# Side-chain replacements in a minibinder against a C40 family peptidase

The target was a C40 family peptidase from Streptomycetaceae, possibly a single domain of the full protein. Its site comprised a helical patch (L37, Y40, G41, Y42), neighbouring strands (including L89, A91, R95, L97 and V108) and surrounding loops is described below for a 65-residue minibinder. All structures and changes in binding were predicted rather than measured.

Target sequence: YKRQPKGPGLGFCDRANGYAGGRCVASSTTGFDCSSLVQYGYWPTVQLPRTAAAQYNATSRRPVARGALKPGDLVFWSNRSGAIYHVGLYAGQSRILHAPKTGRDIRVEPIDTAMPAADYHGATRP

Starting binder sequence: NEEERIERLRRYHVRAFITYAEIKILLKEMRRKGKEDDPRYRRELRNLIRDLREAIRKVEEILAQ

Co-folded model of the target and the binder:
Amino acid sequence: YKRQPKGPGLGFCDRANGYAGGRCVASSTTGFDCSSLVQYGYWPTVQLPRTAAAQYNATSRRPVARGALKPGDLVFWSNRSGAIYHVGLYAGQSRILHAPKTGRDIRVEPIDTAMPAADYHGATRP
Amino acid sequence: NEEERIERLRRYHVRAFITYAEIKILLKEMRRKGKEDDPRYRRELRNLIRDLREAIRKVEEILAQ
């Protein structure tokens, strides 16, 4: 029942990843959404749940202050009602590795501009 | 103890993944901009490769314990 997550350009598909227009195209990062990239980065050492909100709930016992971030920490954004809608991997130097939306290339970019800064929710260490 | 060893393994494993992703992103950018021979890009690439090798070395060291 567990799905093995995909890495950037790993060349395999599952039901959730690697597809575009109904065709397996798992030759690039286009098969990731934000939380599946995180799943892949931690598989198999930590088997994180499928969605960003579930990842937050599963890791929220270990919160990380913004000034204490280390590479691999999960960084979360939430909407006005507090619902988690995005997650990425802290890449050091105030940068985030993330898939900004399904079908977009993965990126490393500054945390403050990757998603709206006002939506910053917090960070956790799996 | 074993929990600390597993935690260290986890940390270096995900650091290796992040570094690998950075290498792919840099290579794609170099190709897109036609900068495959640019010495600043090549130096950054060499630095990332060094960092990846170090992360892998740490994983191997932990597994040998």
């Amino acid at each position: 029942y567990k799905r093995q997550p995909k890495g950037p350009g790993l060349g395999f598909c599952d039901r959730a990843n690697g597809y575009a227009g109904g065709r397996c195209v798992a030759s690039s990062t286009t098969g990731f959404d934000c939380s599946s990239l995180v799943q892949y980065g931690y598989w198999p050492t930590v088997q994180l749940p499928r969605t960003a909100a579930a990842q937050y709930n599963a890791t929220s016992r270990r919160p990380v202050a913004r000034g204490a971030l280390k590479p691999g920490d999960l960084v979360f954004w939430s909407n006005r009602s507090g619902a988690i809608y995005h997650v990425g991997l802290y890449a050091g130097q105030s940068r985030i590795l993330h898939a900004p939306k399904t079908g977009r290339d993965i990126r490393v970019e500054p945390i403050d501009t990757a998603m709206p800064a006002a939506d910053y929710h917090g960070a956790t260490r799996p | 103890n074993e929990e600390e060893r597993i935690e260290r393994l986890r940390r270096y494993h995900v650091r290796a993944f992040i570094t690998y992703a950075e290498i792919k992103i840099l290579l794609k950018e170099m190709r897109r901009k036609g900068k495959e021979d640019d010495p600043r890009y090549r130096r950054e690439l060499r630095n990332l490769i060094r960092d990846l090798r170090e992360a892998i070395r740490k994983v191997e060291e932990i597994l040998a314990q």

The starting binder lay against the site along its first helix. Its V14, F17, I18, A21 and I25 made nonpolar contacts, while E7, E22 and K28 formed salt bridges with the target's R62, R95 and D105, respectively. Every replacement below was made in the binder, on the best design so far.

## Round 1: R10Y + Y20W + K24N

The binder's R10 packed against target Y42 and V46, near the like charge of R62; Y20 and K24 had no steady contacts. With the three replacements in place, the target was predicted to be engaged about as well as before, and the starting design was retained.

Y10 added target T45 and P126, hydrogen-bonding to the latter's backbone, while W20 and N24 only grazed the target. Binder H13 lost its hold on T45, which may have offset these additions.

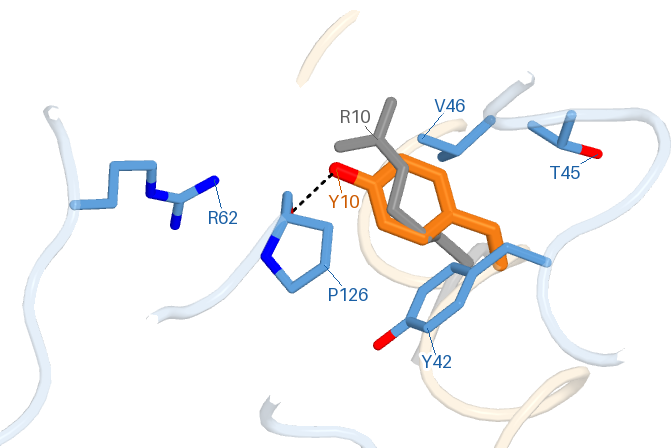
R10Y beside target Y42, T45, V46, R62 and P126, with the old side chain gray, the new one orange and target residues blue. Throughout, dashed lines are the polar contacts of just the one model drawn; the text goes by what most predictions agree on, which may be fewer bonds.

## Round 2: E60K

E60, on the binder's second helix, had no steady target contact. The predicted outcome for engagement was an improvement, and E60K was carried forward. K60 also stayed clear of the target, so the contacts did not explain the gain.

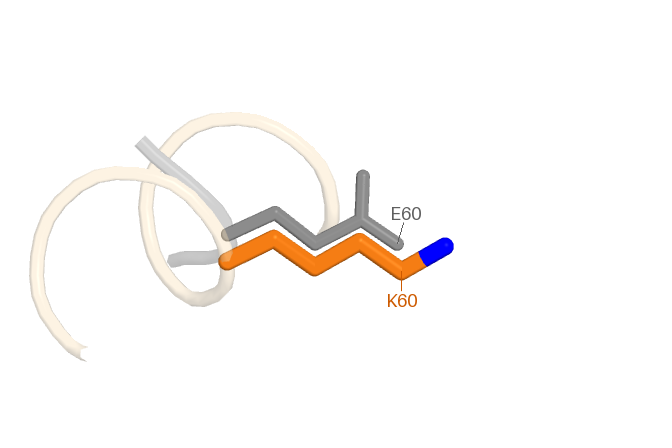
E60K, with no target residue near enough to be drawn.

## Round 3: E22Y

Binder E22 formed a salt bridge with target R95. After E22Y, the binder showed a large loss in predicted affinity, and the replacement was discarded. The variant could not be placed reliably on the target. Losing the charge pair may have mattered in this background.

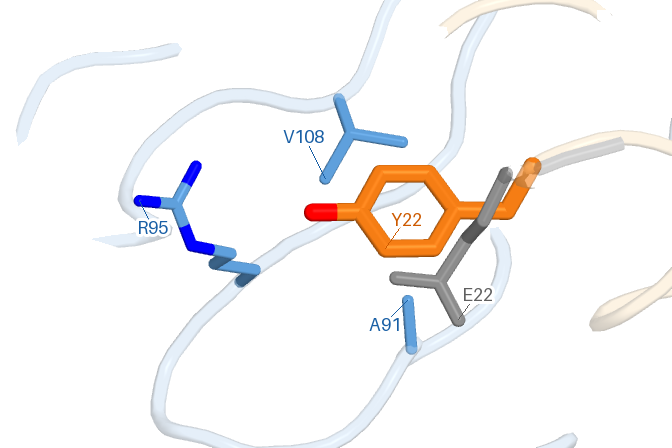
E22Y with target A91, R95 and V108.

## Round 4: H13N + V14T + F17V + I25L

Binder H13 touched target Y42 and hydrogen-bonded to T45, V14 touched Y42 and G72, and I25 met I106 and R107. F17 lay against target L10, L37, Y40, G41 and L89. With these replacements, predicted engagement was far worse than for the best design so far, which stood.

No reliable binding mode emerged. Shrinking F17 plausibly left a hydrophobic hollow unfilled, although no replacement was isolated.

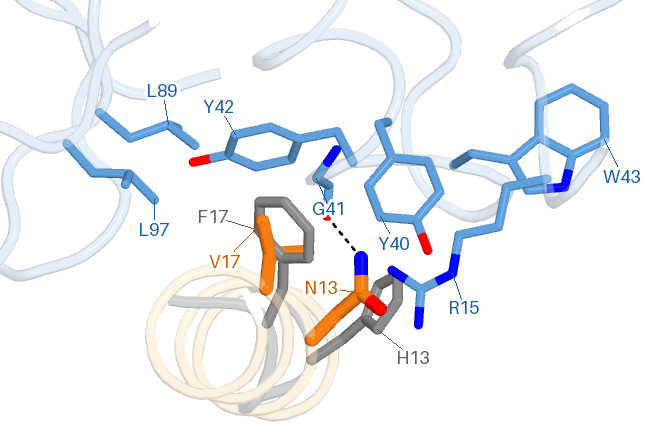
F17V and H13N with target Y40, G41, Y42, W43, L89 and L97.

## Round 5: I6M + R11Q + A21M

Binder I6 and R11 had no steady contacts at this stage, and A21 touched target L97. The computed outcome was an improvement, and all three replacements were kept.

M21 reached target I106 as well as L97, while M6 and Q11 made no steady contact. Binder V14 gained target L89, and F17 gained L97. The long, nonpolar methionine probably filled space that alanine had left open, though credit belonged to the set.

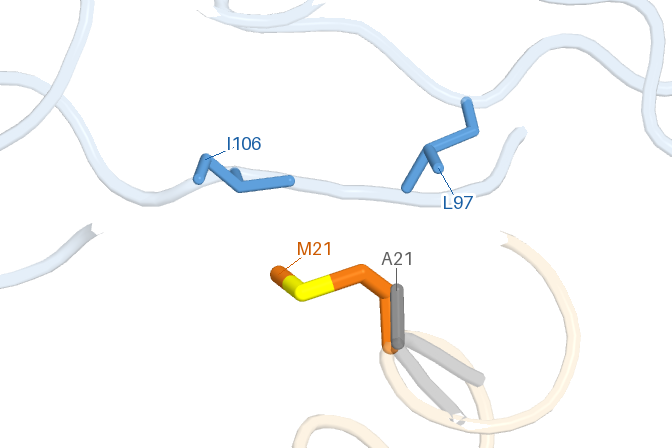
A21M with target L97 and I106.

## Round 6: H13Q + M21A + E22D

Binder H13 contacted target Y42 and T45, M21 packed against L97 and I106, and E22 paired with R95. After these replacements, the binder lost predicted affinity relative to the best design so far, and they were dropped.

Q13 hydrogen-bonded to target T45 and the backbone of G41 and W43, and D22 kept the salt bridge. However, A21 no longer reached I106, and binder V14 lost L89. The added hydrogen bonds apparently did not make up for the reduced packing.

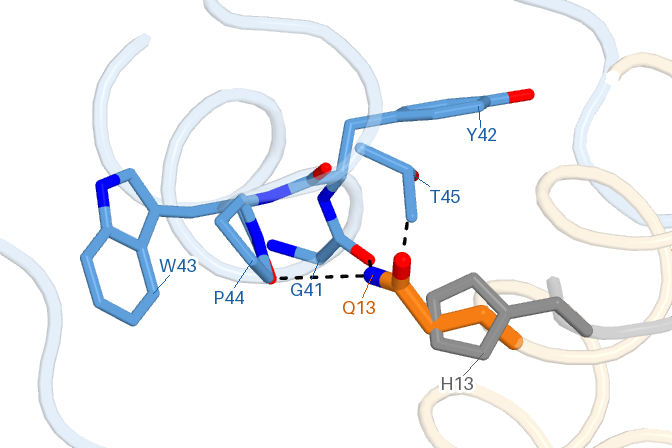
H13Q with target G41, Y42, W43, P44 and T45.

## Round 7: E7D + V14N + I18R + E22L

Binder E7 and E22 paired with target R62 and R95. V14 touched target Y42, G72 and L89, and I18 touched L89, A91 and L97. With the four replacements, the target was engaged far worse in the model, and none was kept.

The binder adopted a different pose. D7 and N14 had no steady partners, R18 moved to target G72, P126 and the like-charged R125, and L22 met P71 and L89. Placing polar and charged groups on a hydrophobic surface probably disfavored the original arrangement.

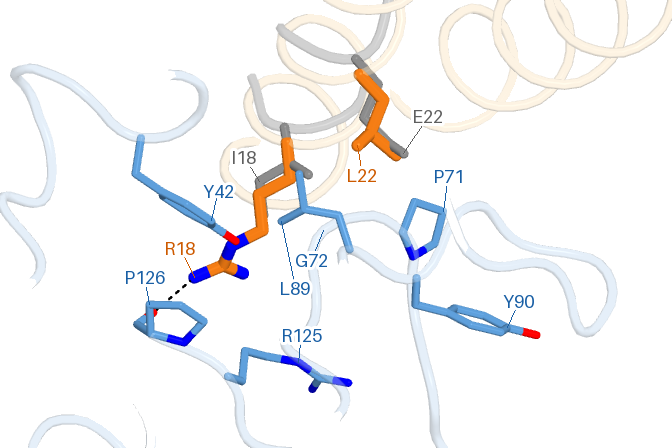
I18R and E22L with target P71, G72, L89, R125 and P126, the old binder laid onto the new pose.

## Round 8: E22Y

Binder E22, still paired with target R95, was again replaced, now with M21 beside it. The predicted outcome was a large loss, and E22 stayed.

Y22 packed against target I106 and V108 without engaging R95. Binder H13, V14 and F17 lost target Y42, L89 and L97, respectively, suggesting that the ring fitted here only by unseating the helix.

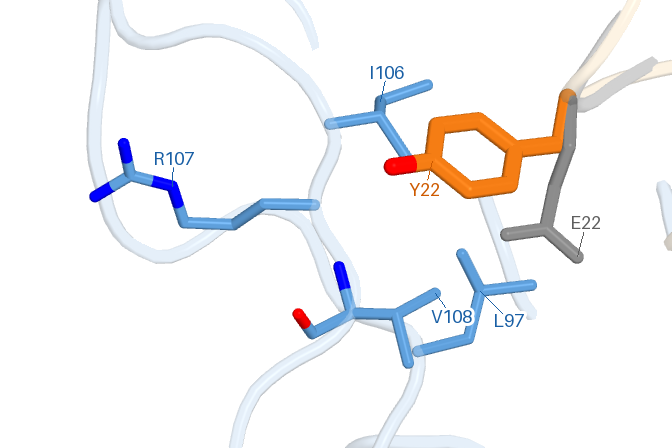
E22Y with target L97, I106, R107 and V108, the old binder laid onto the new pose.

## Round 9: E7K + M21K + L27K

Binder E7 paired with target R62, M21 touched L97 and I106, and L27 had no steady contact. After the lysine replacements, predicted affinity fell far below that of the best design so far, which was retained.

K7 faced the like charge of target R62, K21 lay against L97 and I106, and K27 stayed free. The same packing was lost as in round 8. Repulsion and a charge on a nonpolar patch were both plausible causes.

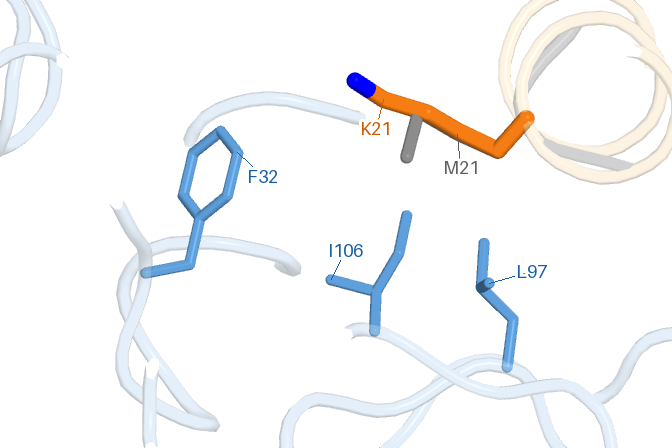
M21K with target F32, L97 and I106.

## Round 10: F17W + I18V + M21D

Binder F17 covered target L37, Y40, G41, L89 and L97; I18 touched L89, A91 and L97; and M21 touched L97 and I106. With these replacements, modelled engagement was far worse, and the set was rejected.

The prediction settled on no dependable pose. Aspartate would be costly to bury against the target's leucine and isoleucine, and tryptophan may have been too bulky for its position.

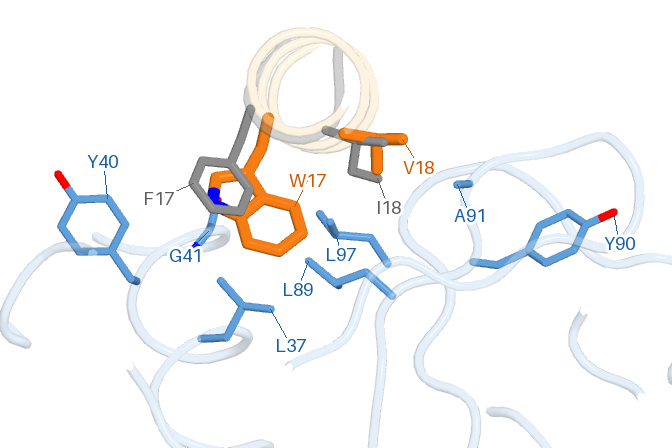
F17W and I18V with target L37, Y40, G41, L89, A91 and L97, the variant laid onto the earlier design's pose.

## Round 11: I18V + T19Y + E22Y + I56V

Binder I18 touched target L89, A91 and L97, and E22 paired with R95; T19 and I56 had no steady contacts. The predicted outcome was an improvement, and all four replacements were carried forward.

V18 kept the same partners, Y19 reached target P71, and V56 remained free. Y22 packed against target A91, R95 and V108 and hydrogen-bonded to R95. Binder R10 gained target P126, while H13 lost Y42 and its hydrogen bond to T45, and V14 lost L89.

Since E22Y alone had twice fared badly, its companions apparently mattered. The smaller V18 may have made room for the ring, or Y19 may have steadied the helix on the target.

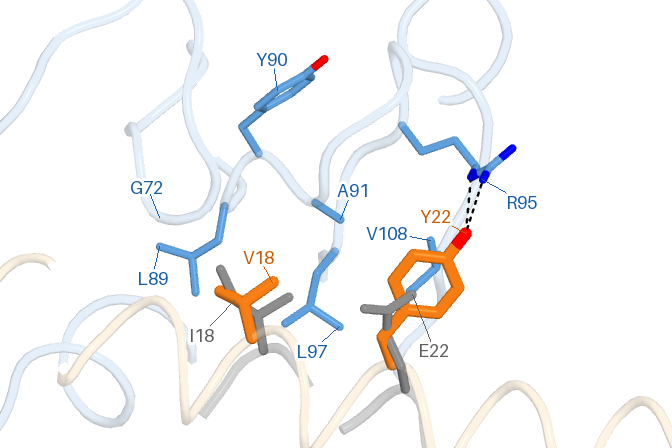
I18V and E22Y with target L89, A91, R95, L97 and V108.

## Round 12: M21E + Y22M + K28R

Binder M21 touched target L97 and I106, Y22 met A91, R95 and V108, and K28 paired with D105. After these replacements, the binder showed a large loss in expected affinity, and they were set aside.

No trustworthy complex was obtained. E21 was the likeliest cause, since every set that put a charge at this position fared much worse.

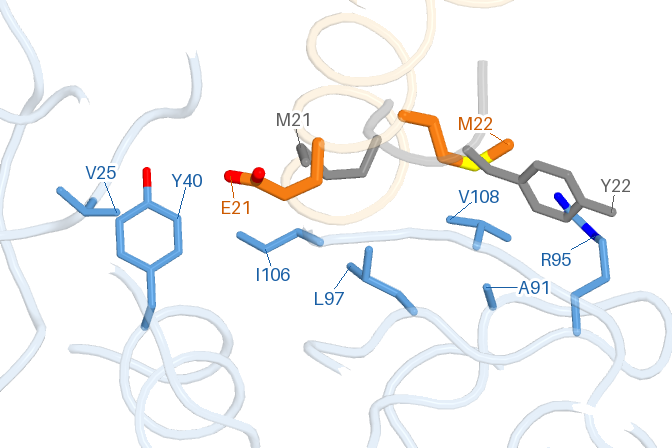
Y22M and M21E with target A91, R95, L97, I106 and V108.

## Round 13: E7A + Y22R + L27R

Binder E7 paired with target R62, Y22 lay against A91, R95 and V108, and L27 was free. With these replacements, predicted engagement roughly matched that of the best design so far, which stood.

A7 and R27 had no steady contacts, and binder V18 lost target L97. R22 packed against target A91 and hydrogen-bonded to its backbone and to Q93, perhaps compensating for the nearby positive charge of R95. The R62 salt bridge appeared dispensable here.

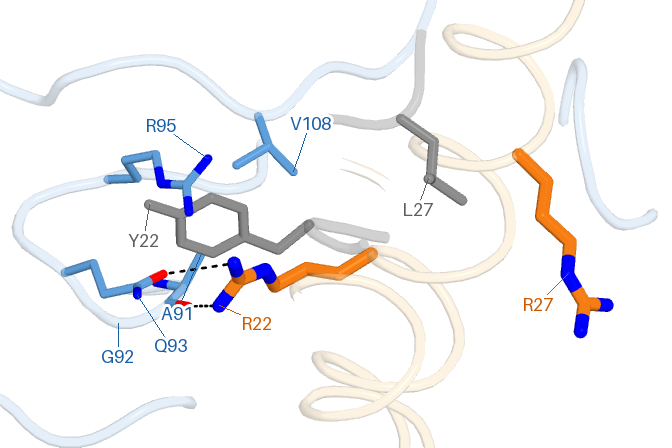
Y22R and L27R with target A91, G92, Q93, R95 and V108.

## Round 14: E7A + R10M + Y22L

Binder E7 and Y22 had the same partners as before, while R10 touched target T45, V46 and P126 and hydrogen-bonded to the P126 backbone. The computed outcome was a loss, and the replacements were not kept.

A7 was free, M10 packed against target Y42, V46 and P126, and L22 against A91 and V108. Binder R15 lost target P71, and V18 lost L97. Since E7A had been tolerated in round 13, the missing backbone hydrogen bond at position 10 was one plausible cause.

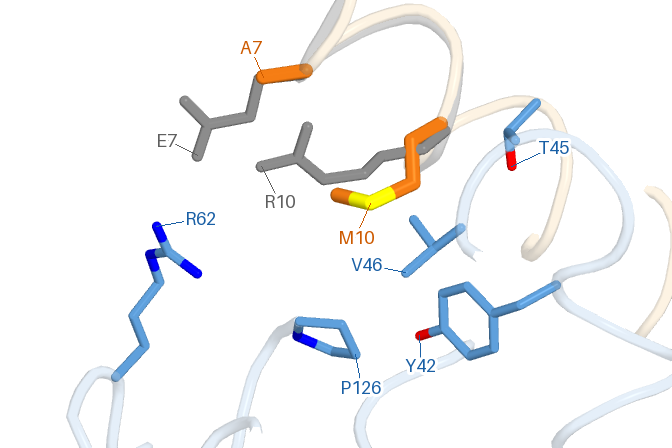
R10M and E7A with target Y42, T45, V46, R62 and P126.

## Round 15: Y22V

Binder Y22 packed against target A91, R95 and V108 and hydrogen-bonded to R95. After Y22V, predicted affinity was about level with the best design so far, and Y22 was retained.

V22 touched only target V108. The ring and its hydrogen bond therefore seemed unnecessary in this background, suggesting that the gain in round 11 owed much to the other replacements.

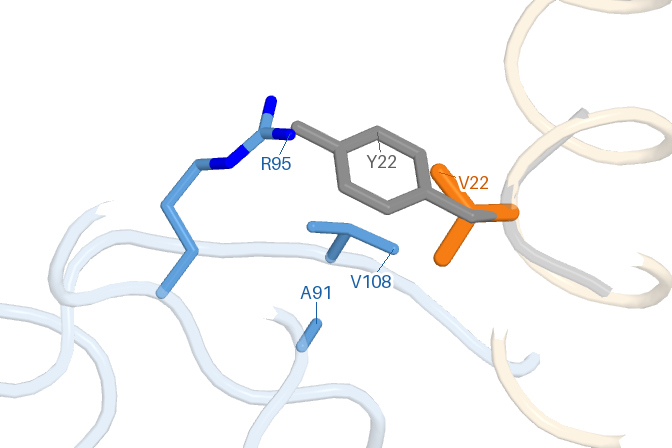
Y22V with target A91, R95 and V108.

## Round 16: Q11E + R15K + F17M + Y22Q

Binder Q11 touched target R125, and R15 touched P71 near K70. F17 covered target L37, Y40, G41 and L89, and Y22 met A91, R95 and V108. With these replacements, the target was predicted to be engaged worse, and none was adopted.

E11 only brushed target K70, K15 kept P71, and Q22 hydrogen-bonded to R95 and the A91 backbone. M17 kept Y40 and G41 but lost both leucines. Binder H13 regained its hydrogen bond to target T45, while R10 lost P126. Thinner packing at position 17 was a likely contributor.

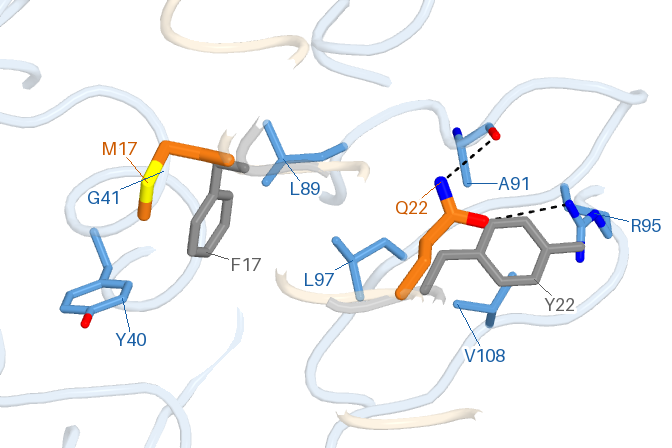
F17M and Y22Q with target Y40, G41, L89, A91, R95, L97 and V108.

## The resulting design

The best design overall came from round 11 and carried I6M + R11Q + I18V + T19Y + A21M + E22Y + I56V + E60K. It was predicted to bind far better than the starting design, with a confidently modelled interface in which binder E44, on the second helix, paired with target R95.

Final binder sequence: NEEERMERLRQYHVRAFVYYMYIKILLKEMRRKGKEDDPRYRRELRNLIRDLREAVRKVKEILAQ

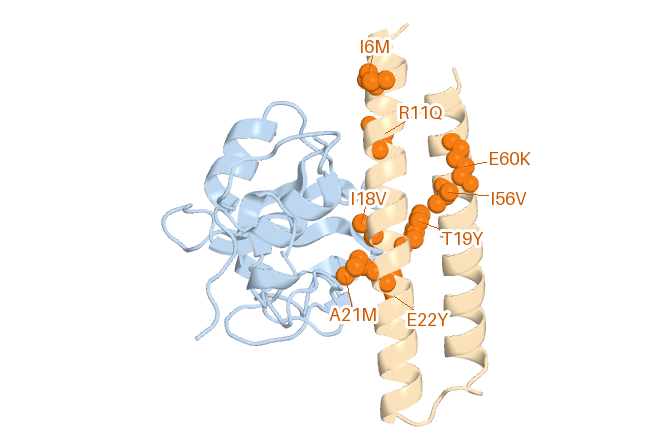
The final complex, with the target pale blue, the binder pale orange and side chains that differ from the start as orange spheres.

## What the target wants from a binder

The predictions favored a helix with a continuous nonpolar face, though most of the evidence came from grouped replacements. That face had valine at binder position 14 against target Y42 and G72, phenylalanine at 17 against L37, Y40, G41 and L89, and valine or isoleucine at 18 against L89, A91 and L97. Methionine at 21 and isoleucine at 25 extended it over target L97, I106 and R107.

At the edges, the favored design had a hydrogen-bond donor at binder position 10 for the target's P126 backbone, tyrosine at 19 against P71, and lysine at 28 opposite D105. Position 22 depended on context: tyrosine fared badly as a lone replacement for glutamate, but after round 11, tyrosine, valine and an arginine-containing set performed similarly.

The predictions argued against charges at binder positions 18 and 21, polar side chains at 14, replacing F17, and a positive charge at 7 facing target R62.